A surface crowded with glutamates is well served by water, so a binder must compensate for any charge it buries while fitting the nonpolar side chains that lie among them. The largely helical site on the tautomerase YusQ poses this problem to a 79-residue minibinder. All structures and effects described here are predicted, and none rests on a binding measurement.

Target sequence: MPFVKIYYSENTLNEEELEKMGECIHLSLIEHFNIPENDYFQMFLPYQQNKFLYNPYYLLERGEKRTENMIYVSITCGPGRTVQQKKDLYQSVSLKITEYSDVKTSDIFITLNETAAENWSFGQGIAQMVKIKGEKNEK

Starting binder sequence: PPEGMTEDEARAQFKRALKTPPGRELFRALMALEKLLVRARHNGQTLDDIADERSAALARVEKYAAKVRALGLTSNYRL

Structure prediction before any mutation:
Amino acid sequence: MPFVKIYYSENTLNEEELEKMGECIHLSLIEHFNIPENDYFQMFLPYQQNKFLYNPYYLLERGEKRTENMIYVSITCGPGRTVQQKKDLYQSVSLKITEYSDVKTSDIFITLNETAAENWSFGQGIAQMVKIKGEKNEK
Amino acid sequence: PPEGMTEDEARAQFKRALKTPPGRELFRALMALEKLLVRARHNGQTLDDIADERSAALARVEKYAAKVRALGLTSNYRL
Repeated sequence: MPFVKIYYSENTLNEEELEKMGECIHLSLIEHFNIPENDYFQMFLPYQQNKFLYNPYYLLERGEKRTENMIYVSITCGPGRTVQQKKDLYQSVSLKITEYSDVKTSDIFITLNETAAENWSFGQGIAQMVKIKGEKNEK
Repeated sequence: PPEGMTEDEARAQFKRALKTPPGRELFRALMALEKLLVRARHNGQTLDDIADERSAALARVEKYAAKVRALGLTSNYRL
């Protein structure tokens, strides 16, 4: 059940670069969150550099800093993943994006927001993830 | 390698290569291969169990890696 919002600095990434970033995130979710391959919902949202304020150094190691090209990945997902699965996801997303692009790991900021299965409507006004008694909702 | 290129220089050239049309196809081939391996691991399959699919996926990677090298660019990849 992951819904991904990818906020990027306007005019710093083209359509092909955004597509590659999205594939890196999706594969990381498949691998570490065990989502179905068709569970693919990603939105790319450009921001103007003067509309996103952040400290360049806070909690970063080795003297690295956030630049004007910072990327915010906001993931809303179903509950039940372990702390280790979440750590592995953050590492996989960061490593894959930086392997296939000029983006640096210090510019990748990730938040994860878990919400219950009843808080999802995939469309048609239906709560598709709410199971009838005796069924299991797995994601 | 003894061609006078550092690891950082090779990575930079690879990233530049991925912006070319054959490089974009190389990226897609690499993602497809990794997805196959992830699927096999999740299903408890060995590399022998998926040998034909793995061989076809690797051939596709090499096809586009060769096209990237023909442009004078590195085709380094993972997996």

Each candidate is made by swapping binder residues in the best design so far and is compared with that design. Swaps carry forward only where stated.

## Candidate 1: F27G + V38T

Both swaps lie in helix 2, where binder F27 rests against target K20, E23, C24 and Y100, and binder V38 meets target I30 and E31. The pair is computed to be strongly unfavorable. No reliable binding mode emerges. Glycine removes a broad packing surface and may weaken the helix, although its effect cannot be separated from that of the more polar threonine.

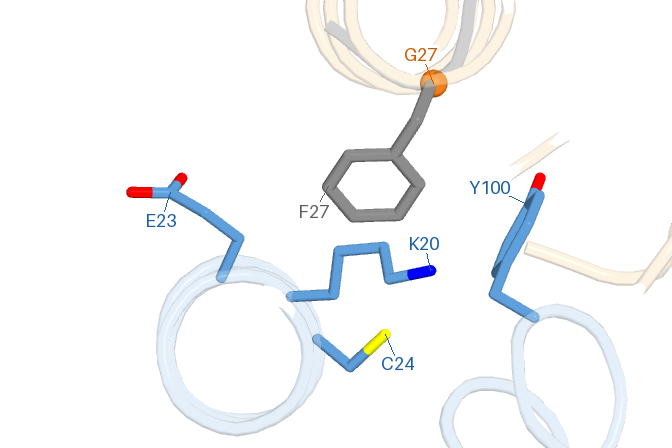
F27G overlaid on the earlier pose, with the old side chain in gray, the new residue in orange and target K20, E23, C24 and Y100 in blue. These views use one predicted model apiece and draw its polar contacts as dashes; a bond that most other predictions lack is treated as absent in the text.

## Candidate 2: V38P + H42N

Binder V38 contacts target I30 and E31. A turn along helix 2, binder H42 leans on target E31 and N34, hydrogen bonding to the former's backbone and to the latter. The candidate scores far below the best design so far, and its placement is uncertain. Proline probably distorts the helix, and asparagine may not reach the histidine's partners.

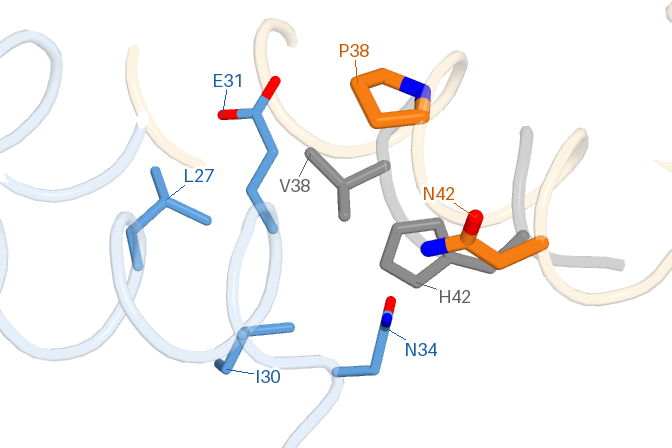
V38P + H42N overlaid on the earlier pose, with target L27, I30, E31 and N34.

## Candidate 3: K15Q + K35F

Binder K15, in helix 1, hydrogen bonds to the backbone of target T98 and S101, while binder K35, in helix 2, grazes target L27, I30 and E37. The swaps are predicted to be deleterious.

Binder Q15 bonds to the backbone of target E99 and S101, and binder F35 covers target H26, L27 and I30. Other contacts appear, but binder F27 leaves target C24, binder R28 loses its salt bridge to target E19, and binder H42 loses its backbone hydrogen bond. The new packing may come at the cost of shifting the interface.

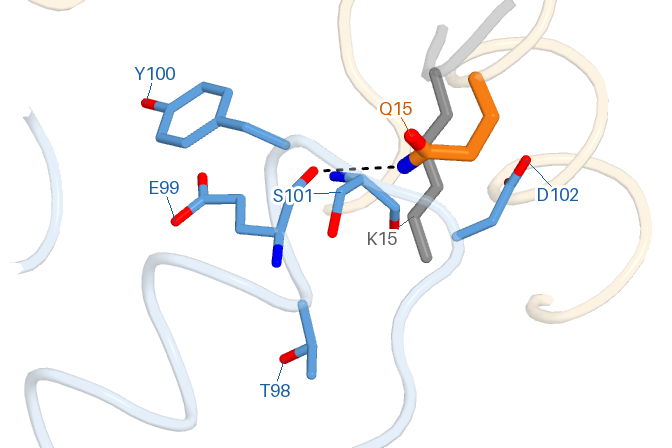
K15Q with target T98, E99, Y100, S101 and D102.

## Candidate 4: S75A + L79Q

Binder S75 and L79 are loop residues with no lasting hold on the target. Replacing them is predicted to be neutral. Neither new side chain engages the target, which probably explains the tolerance.

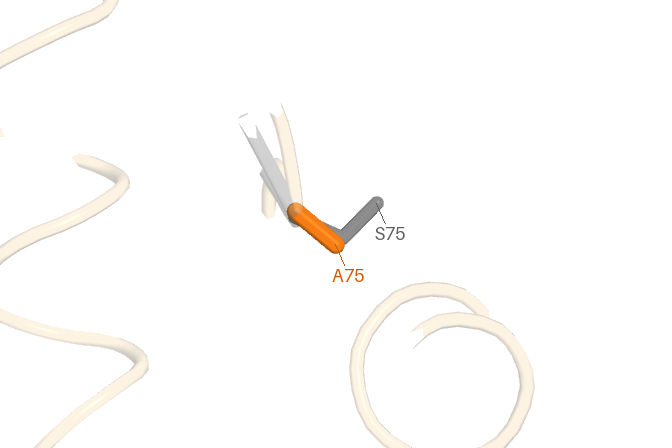
S75A, with no target residue close enough to show.

## Candidate 5: L18F + K35V

Binder L18, in helix 1, lies against target Y100, and binder K35 brushes target L27, I30 and E37. This combination is computed to be highly unfavorable and yields no dependable complex. Phenylalanine may crowd the tyrosine, and valine suits a helix less well than lysine, so either could be responsible.

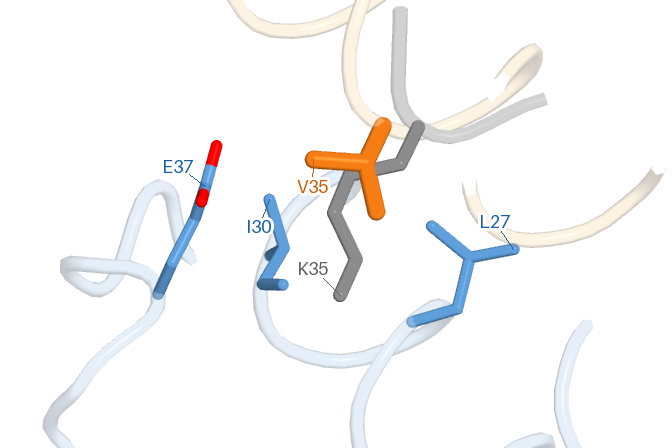
K35V with target L27, I30 and E37.

## Candidate 6: K15T + M31F

Binder K15 reaches the backbone of target T98 and S101, while binder M31, in helix 2, touches target Y100. The result scores far below the best design so far, with no trustworthy contacts to inspect. Threonine may be too short for the lysine's hydrogen bonds, and a rigid ring may not fit where flexible methionine does.

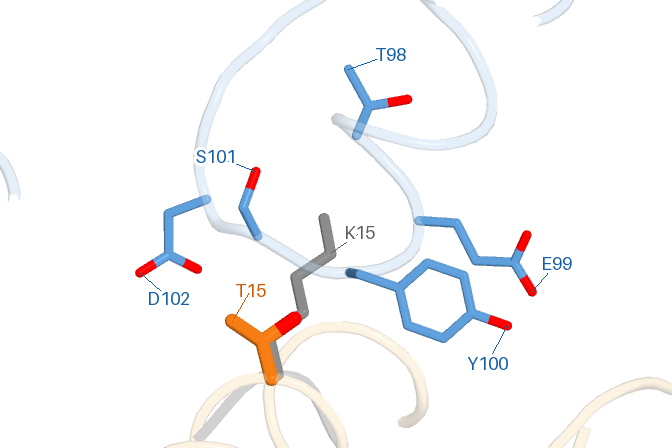
K15T with target T98, E99, Y100, S101 and D102.

## Candidate 7: L73Y

Binder L73 sits in a loop and makes no persistent target contact. Tyrosine here is predicted to be beneficial and is carried forward. It also stays off the target, but binder R78 now lies against target Y100 and hydrogen bonds to it. The gain is plausibly indirect, through a better positioned loop.

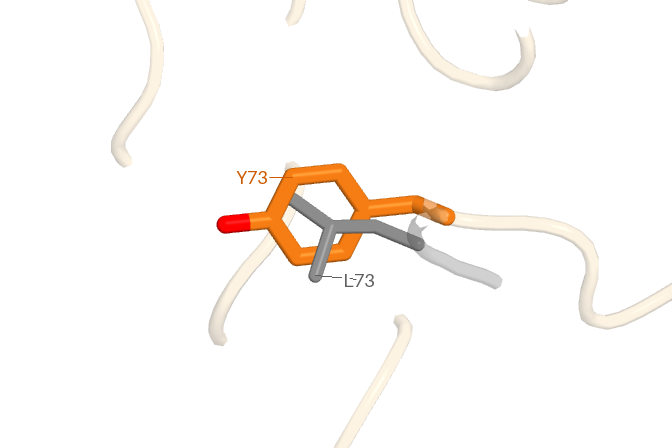
L73Y, with no target residue within drawing range.

## Candidate 8: F14N

Binder F14 extends from helix 1 onto target Y100. The swap is predicted to be harmful. Asparagine keeps no stable contact, and binder R78 loses both its salt bridge to target E99 and its hold on target Y100. The phenyl ring thus appears to cover the tyrosine while also supporting the loop's contacts.

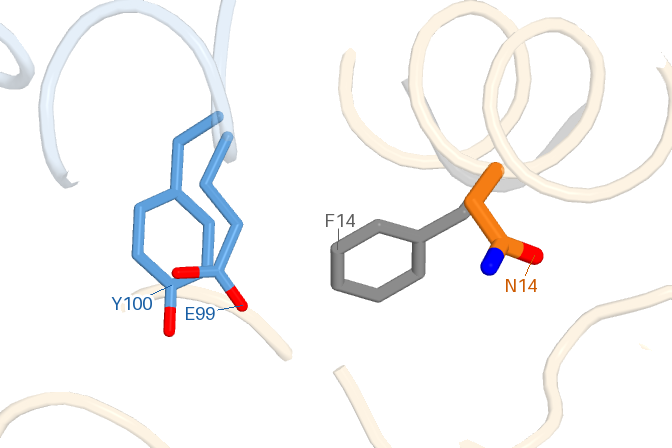
F14N with target E99 and Y100.

## Candidate 9: F27L

The ring of binder F27 spans target K20, E23, C24 and Y100. Leucine is computed to be strongly unfavorable, leaving the binder without a well-defined placement. Because the swap stands alone, it suggests that hydrophobicity is insufficient here and that the ring's size or flat shape matters.

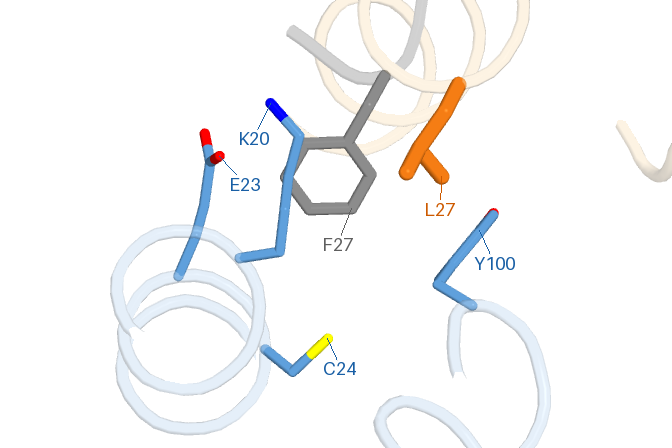
F27L with target K20, E23, C24 and Y100.

## Candidate 10: D49E

Binder D49, in helix 3, has no regular partner on the target. The candidate scores about level with the best design so far. Glutamate likewise finds no partner, and lengthening an acid outside the interface probably changes little.

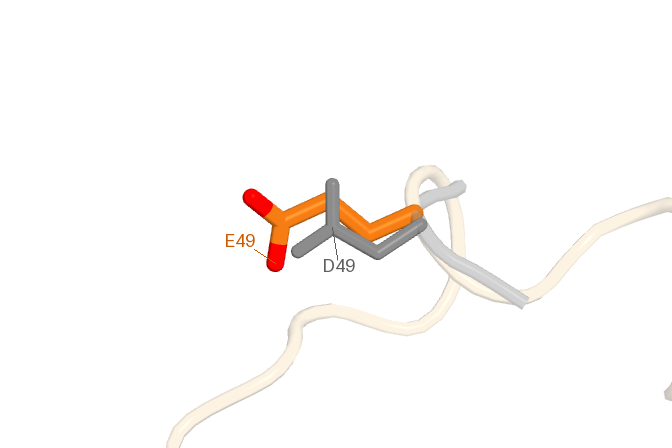
D49E, with no target residue near enough to appear.

## Candidate 11: L30I + R54Y

Binder L30, in helix 2, only skims target Y100, and binder R54, in helix 3, stays clear of the target. Together the swaps are predicted to be harmless, but they are not kept. The isoleucine settles against target Y100, while the new tyrosine remains unengaged. The added packing may be worth little, or the other swap may offset it.

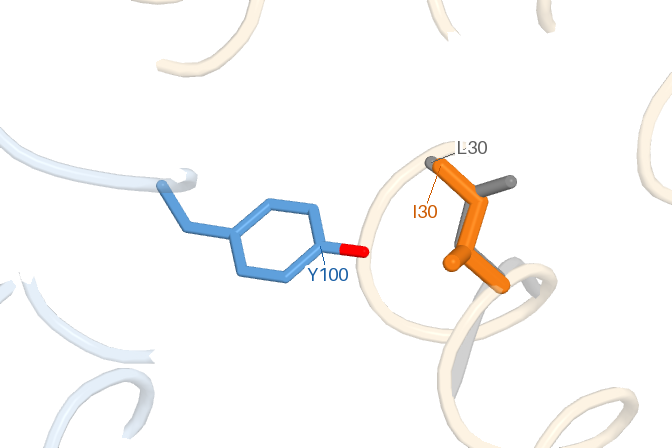
L30I with target Y100.

## Candidate 12: L18E

Binder L18 forms part of the nonpolar cover over target Y100. Glutamate is predicted to be severely deleterious. It only grazes target K20, and although binder L30 moves onto the tyrosine, binder F14 comes off it. Binder R78 also loses its polar bonds to target E99 and Y100. A carboxylate, costly to remove from water, probably disrupts this cluster.

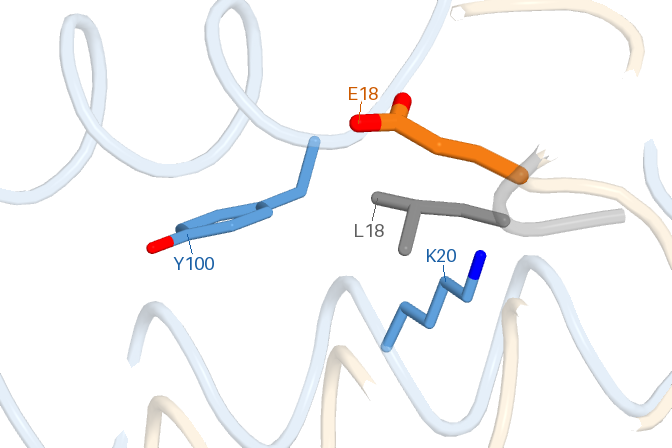
L18E with target K20 and Y100.

## Candidate 13: F27M + Y77E

Binder F27 contacts target K20, E23, C24 and Y100, while binder Y77, in a loop, rests on target E99 and hydrogen bonds to it. The pair scores far below the best design so far, and no convincing complex is predicted. Losing the phenyl ring fits the earlier results, but the new glutamate could also repel target E99.

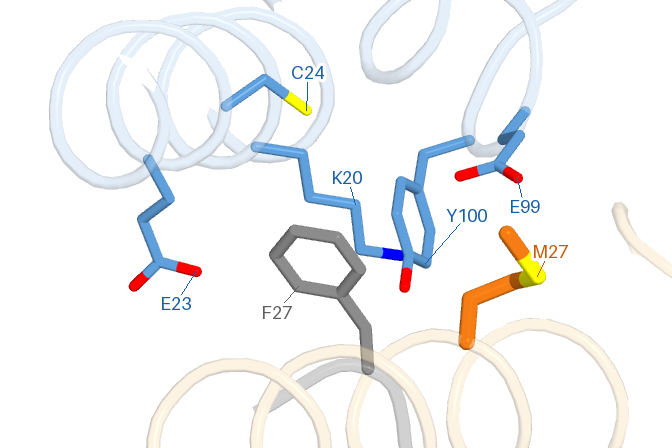
F27M with target K20, E23, C24, E99 and Y100.

## Candidate 14: R16E + A65K

Neither binder R16, in helix 1, nor binder A65, in helix 3, consistently touches the target. The pair is computed to be favorable, and both swaps are retained. Binder K65 makes no stable contact, and binder E16 lies near the like charge of target D102. These contacts do not explain the gain.

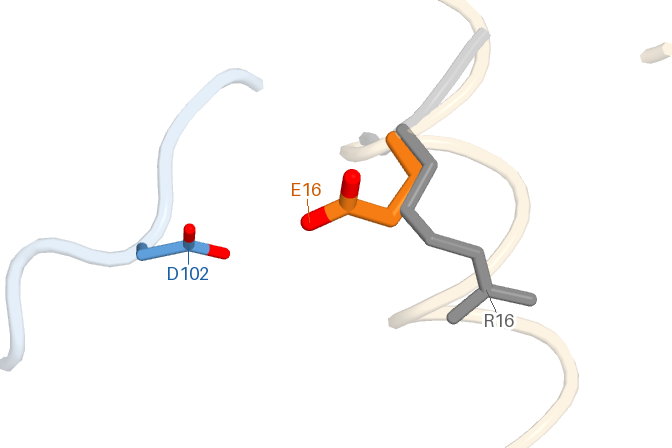
R16E with target D102.

## Candidate 15: R28F

Binder R28, in helix 2, forms a salt bridge with target E19. The swap is predicted to be neutral and is not adopted. Phenylalanine lies across target E19 and E23, binder R24 takes over the salt bridge, and binder L18 gains a backbone hydrogen bond with target K20. These contacts plausibly balance the loss.

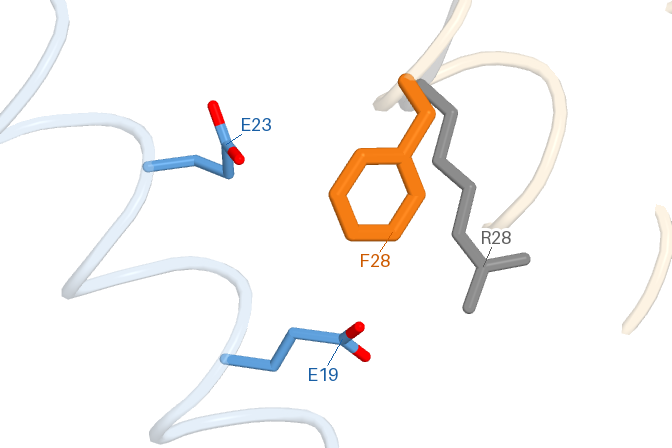
R28F with target E19 and E23.

## Candidate 16: M31K

Binder M31 sits against target Y100. Lysine is predicted to be very harmful, and the binding geometry becomes uncertain. Although the target has glutamates nearby, the likely cost is burying a charge where a nonpolar chain covered the tyrosine.

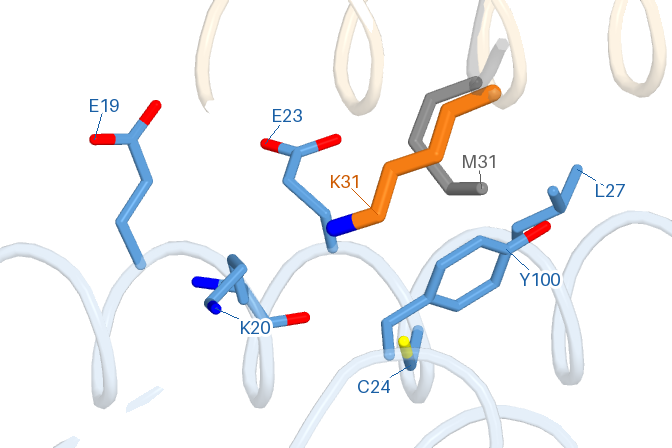
M31K overlaid on the earlier pose, with target E19, K20, E23, C24, L27 and Y100.

## Candidate 17: R24I + L30I

In helix 2, binder R24 leans on target E16, and binder L30 brushes target Y100. The candidate scores above the best design so far, and both swaps are kept.

Binder I24 still meets target E16, and binder I30 closes onto target Y100. Binder M31 gains contact with target E23, and binder K35 shifts from target E37 to target I30. Binder E34 moves away from the like charge of target E31 but loses its salt bridge to target K96. Tighter packing may explain the gain. L30I was neutral alongside R54Y, which hints at a role for R24I, but neither swap is tested alone.

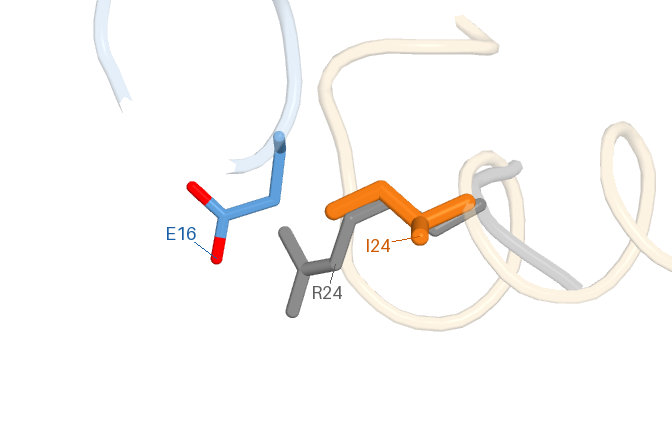
R24I with target E16.

## What the predictions favor

Candidate 17 is the best design overall. It carries R16E + R24I + L30I + A65K + L73Y, scores far above the start and has a confidently predicted interface.

Final binder sequence: PPEGMTEDEARAQFKEALKTPPGIELFRAIMALEKLLVRARHNGQTLDDIADERSAALARVEKYKAKVRALGYTSNYRL

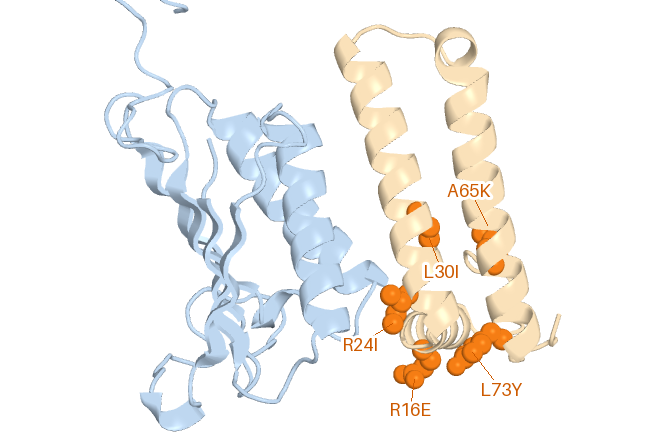
The final complex, with the target in pale blue, the binder in pale orange and side chains that differ from the start as orange spheres.

The predictions favor a nonpolar enclosure around target Y100, built from binder F14, L18, F27 and M31 and joined by binder I30. Single swaps support phenylalanine at binder positions 14 and 27 and uncharged, hydrophobic chains at 18 and 31.

Around this core, the favored design keeps binder K15 and H42 for hydrogen bonds to the target backbone, binder V38 for packing, and binder Y77 and R78 against target E99, although none is tested alone. Basic side chains pair with the surrounding acids, though binder position 28 also accepts phenylalanine. Positions off the interface are generally tolerant and can help indirectly.

The predictions argue against replacing the ring of binder F27, even with leucine, and against placing polar or charged groups in the core. Less directly, they also disfavor bulkier rings at binder positions 18 and 31, and glycine or proline in helix 2.